Substitutions in a nanobody against a 4Fe-4S ferredoxin-type protein

The target was a 4Fe-4S ferredoxin-type domain-containing protein from an Anaerolineae bacterium.

Target sequence: MAKRRGLVVNLERCTGCFACEVACKQEHNLPEGEKWIHVETLGPYEVNGELAMDFVPLATDKCDFCKSRVAAGREPFCVETCPTQALALHDEEQILCLLRTGPRIQICKMGD

Starting nanobody, numbered sequentially: EVQLVESGGGLVQAGGSLRLSCVASGIISDSTLLAWYRQPPGNERDWVATIYRNRLFYADSVKGRFTVSRDNAKNTLYLQMNSLEPEDTATYYCWDEPYNIWGQGTLVTVSS

Predicted structure:
Amino acid sequence: MAKRRGLVVNLERCTGCFACEVACKQEHNLPEGEKWIHVETLGPYEVNGELAMDFVPLATDKCDFCKSRVAAGREPFCVETCPTQALALHDEEQILCLLRTGPRIQICKMGD
Amino acid sequence: EVQLVESGGGLVQAGGSLRLSCVASGIISDSTLLAWYRQPPGNERDWVATIYRNRLFYADSVKGRFTVSRDNAKNTLYLQMNSLEPEDTATYYCWDEPYNIWGQGTLVTVSS
């Protein structure tokens, strides 16, 4: 059975630029107001006496991991366009590595 | 295109040491998560060590014997392996998480 893959974000790298939303709309020709990935803003909160914010891309149930692109040997368009390389499509083993090594990550969506 | 090239593998007697290198063709920085994995003959790939920012992480089986480090000016990841055991015999791979790429591997054989 093929290993499950998931879309993950490194919260320490994401700047909240919304390039992933735009790329997803272009790739799937989405109508205005429809998003298969949406950037949530968390915060502000206080860390060591300074204000901080996080940006979290979250995929909806409609996200298909850009299966047509991936079948052609390419990465999901949201991953390809991310200017800080915060988004990645990794398999379960790689995701487990990230979870135990301590970067702040969020799972945007797990595949089946 | 970013590429990784591992080197430094070879045949060594138990108790010996080896230093593996992984040279990246792209720029690496403290925010680049880099890891070593190994694949013993006939077995699945196992995580070995990770470096992220100033944090170092090791699998229990290598803790105290292996040291991961990097030199960002040389775009190079290192694995210093001491007190080698026959069970350390494997092909060692480096992984660059942001680009999600692997090197070709370098074979380490530890004879009893």
């Amino acid at each position: 059975m093929a290993k499950r893959r998931g879309l993950v974000v490194n919260l320490e790298r994401c700047t909240g630029c919304f390039a992933c939303e735009v790329a997803c709309k272009q790739e799937h020709n989405l109508p205005e107001g429809e998003k298969w990935i949406h950037v949530e803003t968390l915060g502000p909160y206080e860390v060591n006496g300074e204000l901080a914010m996080d940006f979290v891309p979250l995929a909806t149930d409609k996200c298909d991991f850009c299966k047509s692109r991936v079948a052609a040997g390419r990465e999901p368009f949201c991953v390809e366009t991310c200017p800080t390389q915060a988004l990645a499509l990794h398999d379960e083993e790689q995701i487990l590595c990230l979870l135990r090594t301590g970067p702040r990550i969020q799972i945007c969506k797990m595949g089946d | 295109e970013v590429q990784l090239v591992e080197s430094g593998g070879g045949l060594v007697q138990a108790g010996g040491s080896l230093r593996l290198s992984c040279v990246a063709s792209g720029i690496i920085s403290d925010s680049t998560l880099l890891a070593w994995y190994r694949q013993p003959p006939g077995n699945e790939r196992d995580w070995v060590a990770t470096i992220y920012r100033n944090r170092l992480f090791y699998a229990d089986s290598v803790k105290g014997r292996f040291t991961v480090s990097r030199d960002n000016a040389k775009n190079t990841l290192y694995l210093q392996m001491n007190s080698l055991e026959p069970e350390d015999t494997a092909t060692y791979y480096c992984w660059d998480e942001p680009y999600n790429i692997w090197g070709q591997g370098t074979l380490v054989t530890v004879s009893s």

Every structure and effect on binding described here came from computation, not experiment.

The first trial was Tyr52Asn in the binder's CDR2, where the tyrosine hydrogen-bonded to target Glu12 and lay against both Glu12 and Pro103. The predicted effect on binding was strongly detrimental. No reliable bound arrangement emerged, perhaps because asparagine was too short to replace both the ring's packing and its hydroxyl.

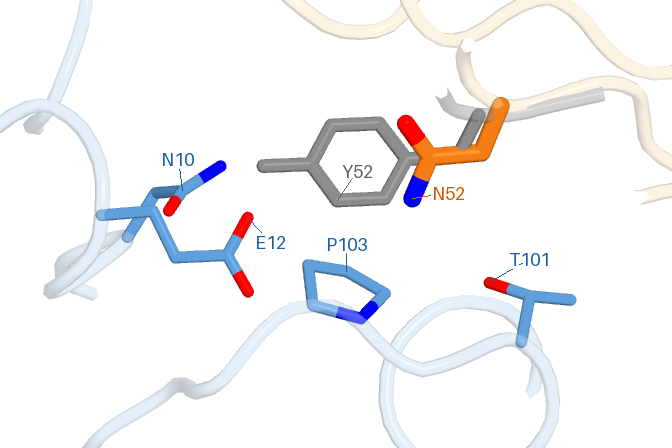
Tyr52Asn, with the old side chain in gray, the new one in orange, and target Asn10, Glu12, Thr101 and Pro103 in blue. The close-ups each come from a single predicted structure, whose polar contacts are dashed; only those that persist from model to model count as bonds in the text.

Leu33Val changed a CDR1 residue that rested on target Leu98 and Pro103. With valine in place, modelled binding was much weaker than for the parent sequence. The complex could not be placed with confidence, but the shorter, beta-branched side chain plausibly fitted this nonpolar patch poorly.

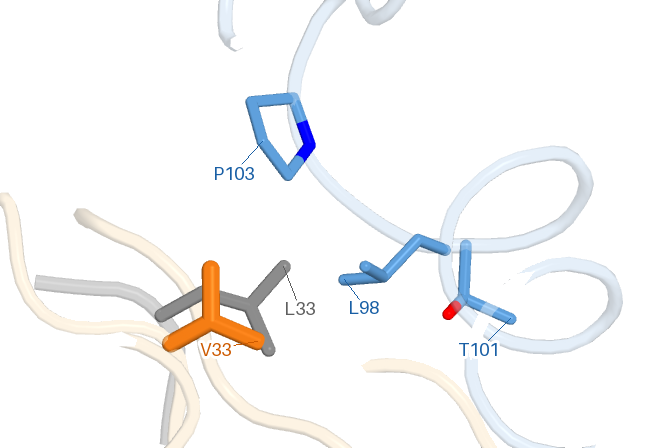
Leu33Val with target Leu98, Thr101 and Pro103.

Glu97Tyr replaced a CDR3 glutamate that hydrogen-bonded to target His90 and touched both His90 and Leu98. Predicted affinity declined sharply from the parent sequence. The binding geometry became uncertain, so it is only an inference that the ring was too bulky here.

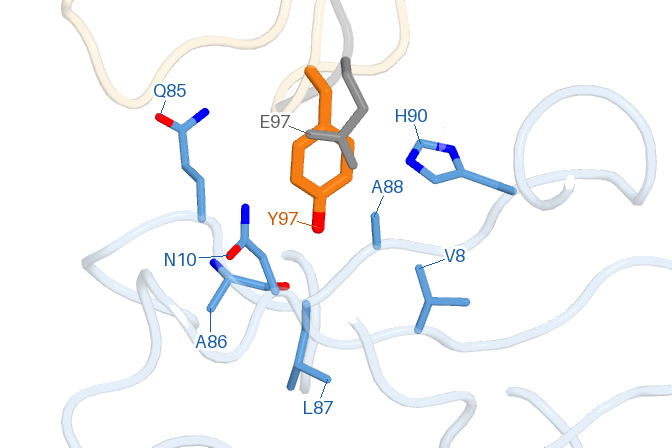
Glu97Tyr overlaid on the parent's pose, with target Asn10, Gln85, Ala88 and His90.

Thr50Ser removed a methyl group from a CDR2 residue lying against target Thr101. The variant was predicted to bind better and became the parent sequence. Serine kept the contact and added a hydrogen bond to Thr101, possibly because its hydroxyl could turn more freely. Binder Tyr52 also replaced Trp47 against that threonine, and binder Phe57 reached target Arg100.

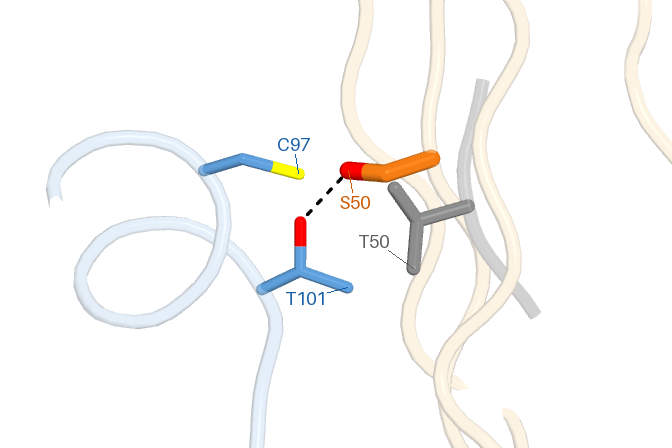
Thr50Ser with target Cys97 and Thr101.

Ser31Leu altered a CDR1 serine that only grazed target Arg13. The computed effect was favorable, and the substitution was carried forward alongside Thr50Ser. Leu31 leaned on that arginine and hydrogen-bonded to it through the backbone, while binder Tyr99 gained a hydrogen bond to target Gln85. Arginine has a nonpolar stretch below its charged tip, which may have given leucine a surface to settle on.

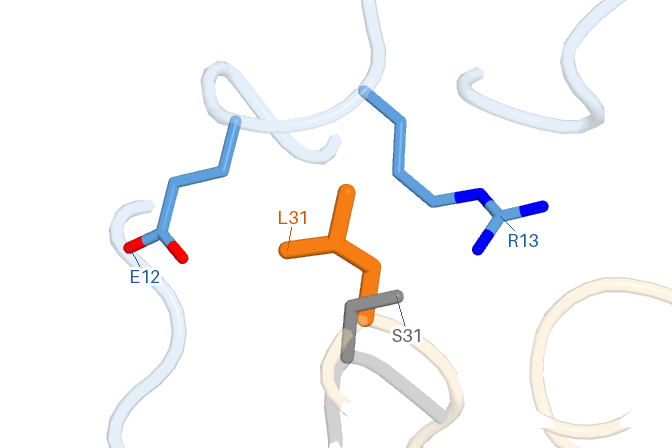
Ser31Leu with target Glu12 and Arg13.

Glu97Tyr was then tried in this new background, where the glutamate still hydrogen-bonded to target His90 and touched Leu98. With tyrosine in place, predicted binding was far weaker than for the parent sequence. Again there was no trustworthy model of the complex, suggesting a local problem that the gains in the other loops could not offset.

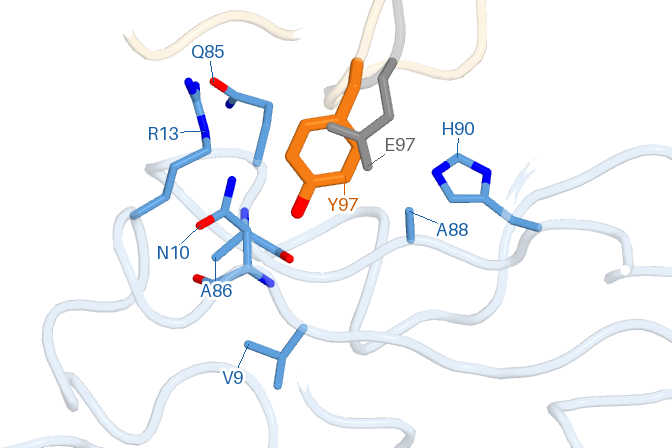
Glu97Tyr superimposed on the parent's pose, with target Asn10, Arg13, Gln85 and His90.

Pro98Arg changed a CDR3 proline that by then sat against target Arg13. Modelled affinity fell below that of the parent sequence. The new arginine touched target Arg13 and Gln85 and hydrogen-bonded to the latter, but it brought two positive charges close together. That repulsion may have outweighed the gains, and binder Arg55 also lost its hydrogen bond to the backbone of target Gly102.

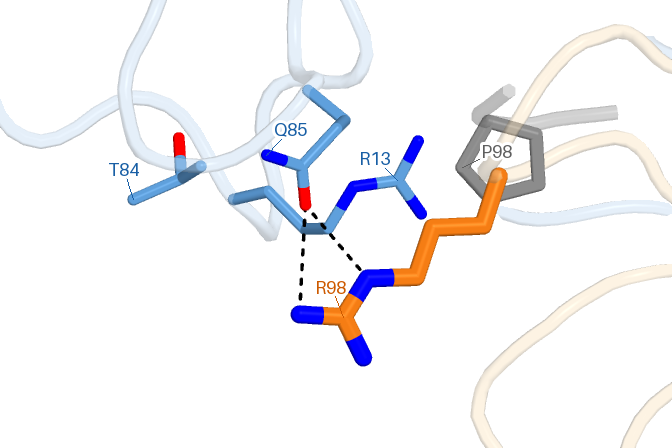
Pro98Arg with target Arg13, Thr84 and Gln85.

Pro98Trp put an uncharged aromatic residue in place of the same proline beside target Arg13. This variant was expected to bind much worse. No dependable bound structure was found. Both arginine and tryptophan added bulk and removed proline's backbone constraint, so the loop may have needed a compact, rigid residue.

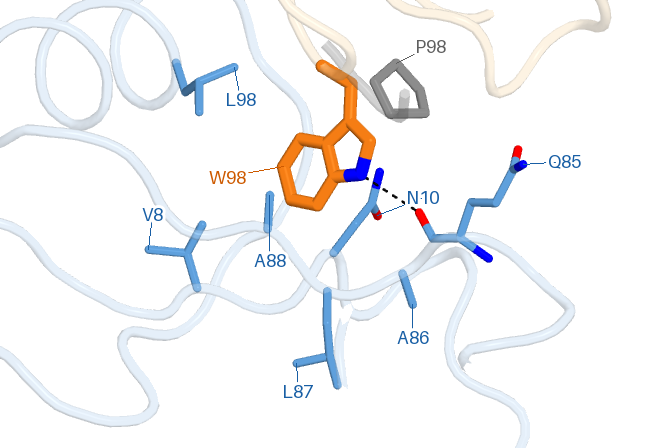
Pro98Trp with target Val8, Asn10, Gln85, Ala88 and Leu98.

Phe57Pro replaced a CDR2 phenylalanine that contacted target Arg100. The predicted effect was favorable, and Pro57 joined Leu31 and Ser50 in the parent sequence. Proline rested on target Thr101 instead, with no other contacts changing. It may have fitted more snugly or steadied the backbone, though the swap of contacts alone did not explain the gain.

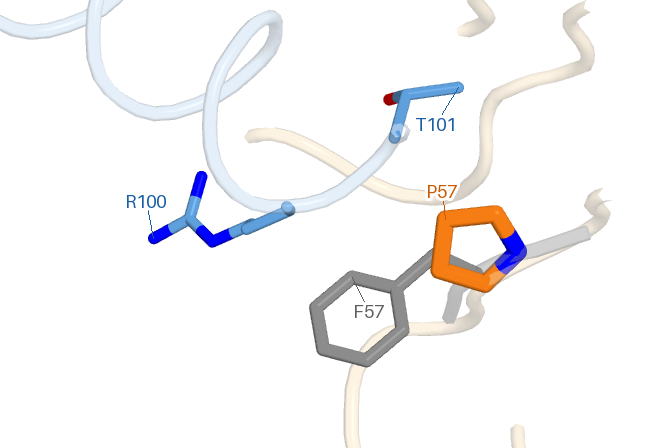
Phe57Pro with target Arg100 and Thr101.

Tyr52Lys returned to the tyrosine that hydrogen-bonded to target Glu12 and lay across Glu12 and Pro103. With lysine there, computed binding was much weaker than for the parent sequence. Lys52 formed a salt bridge with target Glu12 but gave up the ring's packing. Binder Arg53 lost its own bridge to that glutamate, and binder Leu31 lost its backbone hydrogen bond to target Arg13. The new charge pair therefore seemed merely to displace an existing one.

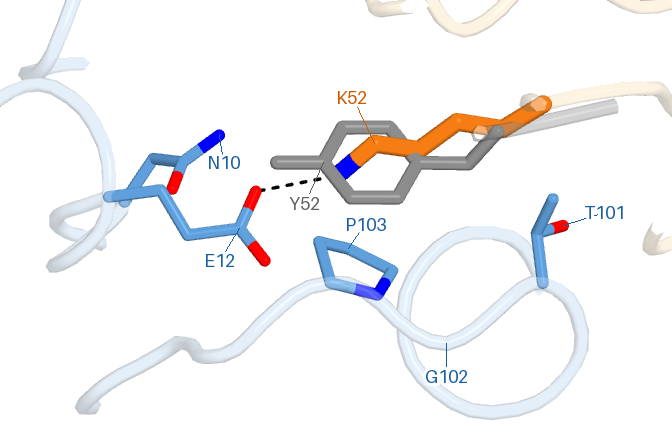
Tyr52Lys with target Glu12, Thr101, Gly102 and Pro103.

Glu97Ser shortened the CDR3 residue that engaged target His90 and Leu98. Predicted affinity declined from the parent sequence. Serine still touched and hydrogen-bonded to the histidine but no longer reached the leucine. Glutamate's length, and perhaps its charge, apparently mattered in addition to the hydrogen bond.

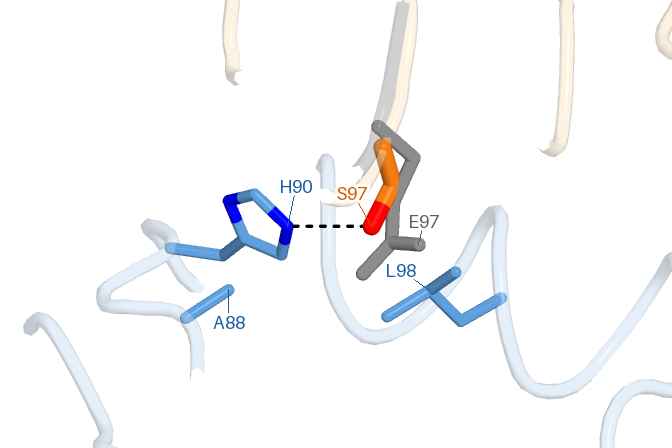
Glu97Ser with target Ala88, His90 and Leu98.

Tyr52Arg exchanged the tyrosine spanning target Glu12 and Pro103 for a side chain with a flat, charged tip. The variant was predicted to bind worse. Arg52 made a salt bridge with target Glu12 and lay against Gly102 and Pro103, packing that may explain why it cost less than lysine. As with lysine, however, binder Arg53 lost its salt bridge and Leu31 its backbone hydrogen bond. Binder Leu33 also came away from target Pro103.

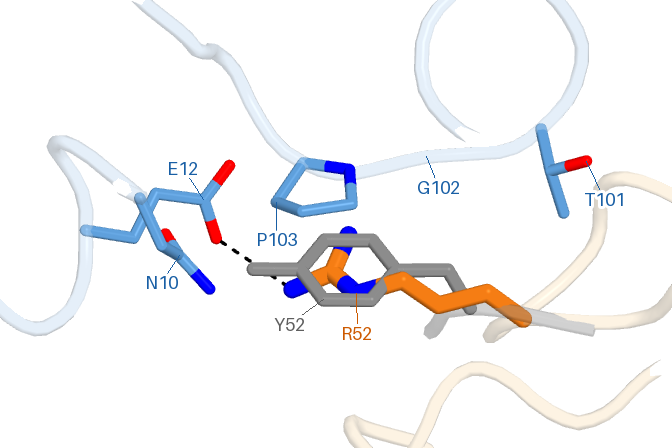
Tyr52Arg with target Glu12, Thr101, Gly102 and Pro103.

Glu97Trp placed an indole where the glutamate met target His90 and Leu98. The modelled effect on binding was severely detrimental. Tryptophan kept both partners, including a hydrogen bond to the histidine, and also reached target Asn10, Pro103 and Ile105. Meanwhile, binder Tyr52 lost its hold on target Glu12, and binder Leu31 its hydrogen bond to target Arg13. Making room for a large ring probably disturbed the other loops, consistent with the tyrosine results at this position.

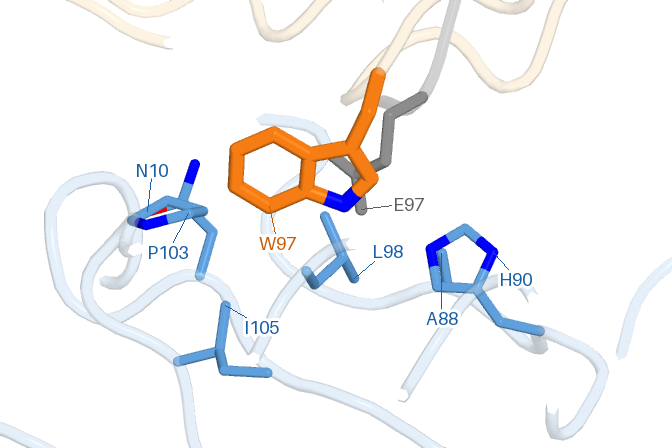
Glu97Trp with target Asn10, His90, Leu98, Pro103 and Ile105.

Arg53Asn replaced the CDR2 arginine that formed a salt bridge with target Glu12. With asparagine in place, predicted binding was about the same as for the parent sequence, which was retained. Asn53 made no consistent contact with the target. The bridge thus appeared to contribute little, and its loss was unlikely to be the main problem with Tyr52Lys or Tyr52Arg.

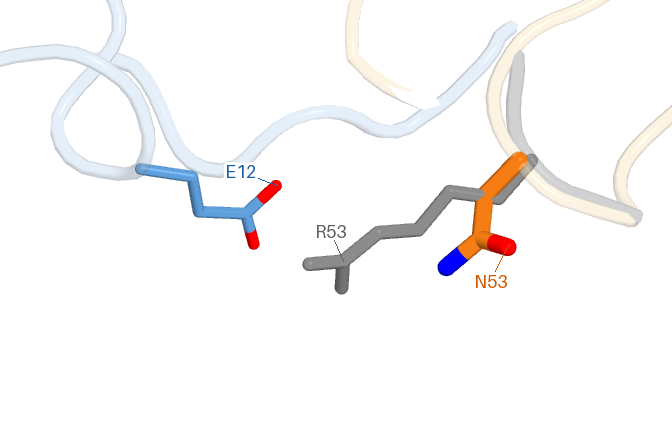
Arg53Asn with target Glu12.

Tyr52Met substituted a flexible, nonpolar chain for the ring on target Glu12 and Pro103. Computed affinity dropped relative to the parent sequence. Methionine touched only the glutamate, without a hydrogen bond. Binder Leu33 also lost contact with target Pro103, and binder Asn100 lost its hydrogen bond to the backbone of target Leu89. Tyrosine's advantage likely lay in combining a rigid packing surface with a hydrogen bond donor.

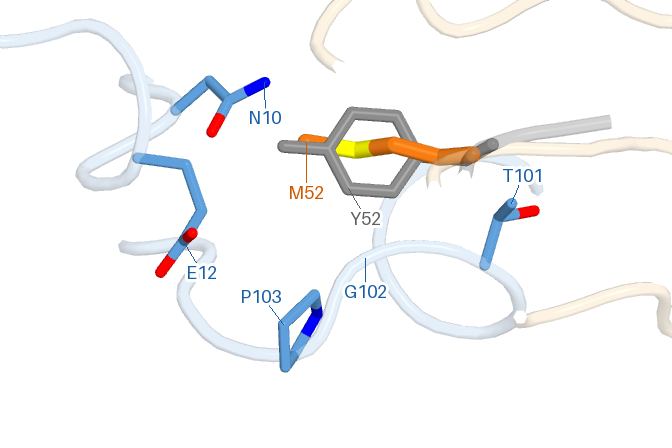
Tyr52Met with target Glu12, Thr101, Gly102 and Pro103.

Leu33Phe enlarged the CDR1 leucine, which now sat among target Leu98, Thr101 and Pro103. The variant was expected to bind far worse. Phenylalanine kept those contacts and added target Cys97, against which binder Tyr37 replaced Trp47. These shifts did not clearly explain so large a loss, but together with Leu33Val they suggested a site sensitive to size and shape.

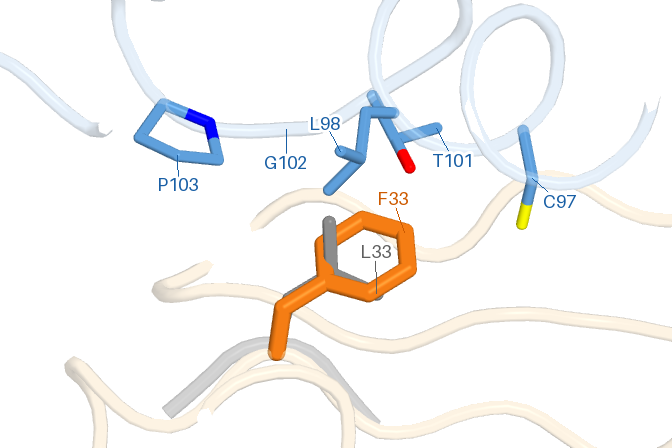
Leu33Phe with target Cys97, Leu98, Thr101 and Pro103.

The best design overall was Ser31Leu + Thr50Ser + Phe57Pro. It was predicted to bind far better than the starting nanobody, and its interface was modelled with confidence.

Final sequence: EVQLVESGGGLVQAGGSLRLSCVASGIISDLTLLAWYRQPPGNERDWVASIYRNRLPYADSVKGRFTVSRDNAKNTLYLQMNSLEPEDTATYYCWDEPYNIWGQGTLVTVSS

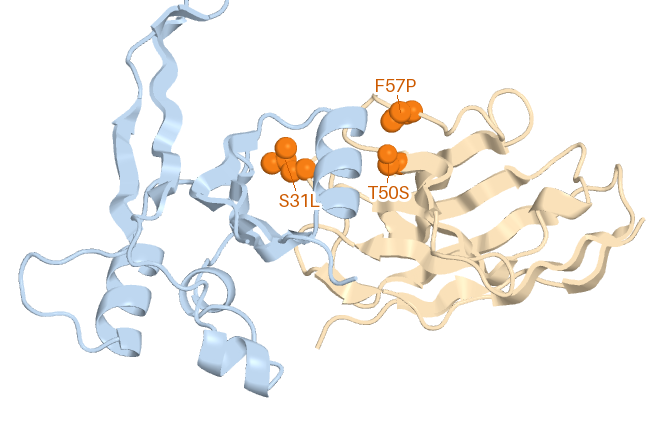
The whole final complex, with the target in pale blue, the binder in pale orange, and the Ser31Leu, Thr50Ser and Phe57Pro side chains as orange spheres.

For this target, the predictions favored an interface built on binder positions 33, 52, 97 and 98. Position 33 needed a leucine-sized aliphatic side chain against target Leu98 and Pro103, and position 52 did best with tyrosine spanning target Glu12 and Pro103. Glutamate at 97 could hydrogen-bond to target His90 while reaching Leu98, and compact proline suited 98 beside target Arg13. Binder Trp95, Tyr99 and Asn100 added contacts around target Gln85, His90 and Gln94, but were never varied.

The predicted gains came from leucine at binder position 31 near target Arg13, and from serine at 50 and proline at 57 against target Thr101, while the charge at binder position 53 looked dispensable. The models argued against aromatic rings at binder positions 33, 97 and 98, shorter side chains at 33, 52 and 97, and positive charge at 52 or 98, even where the substitution offered a new salt bridge or broader contact.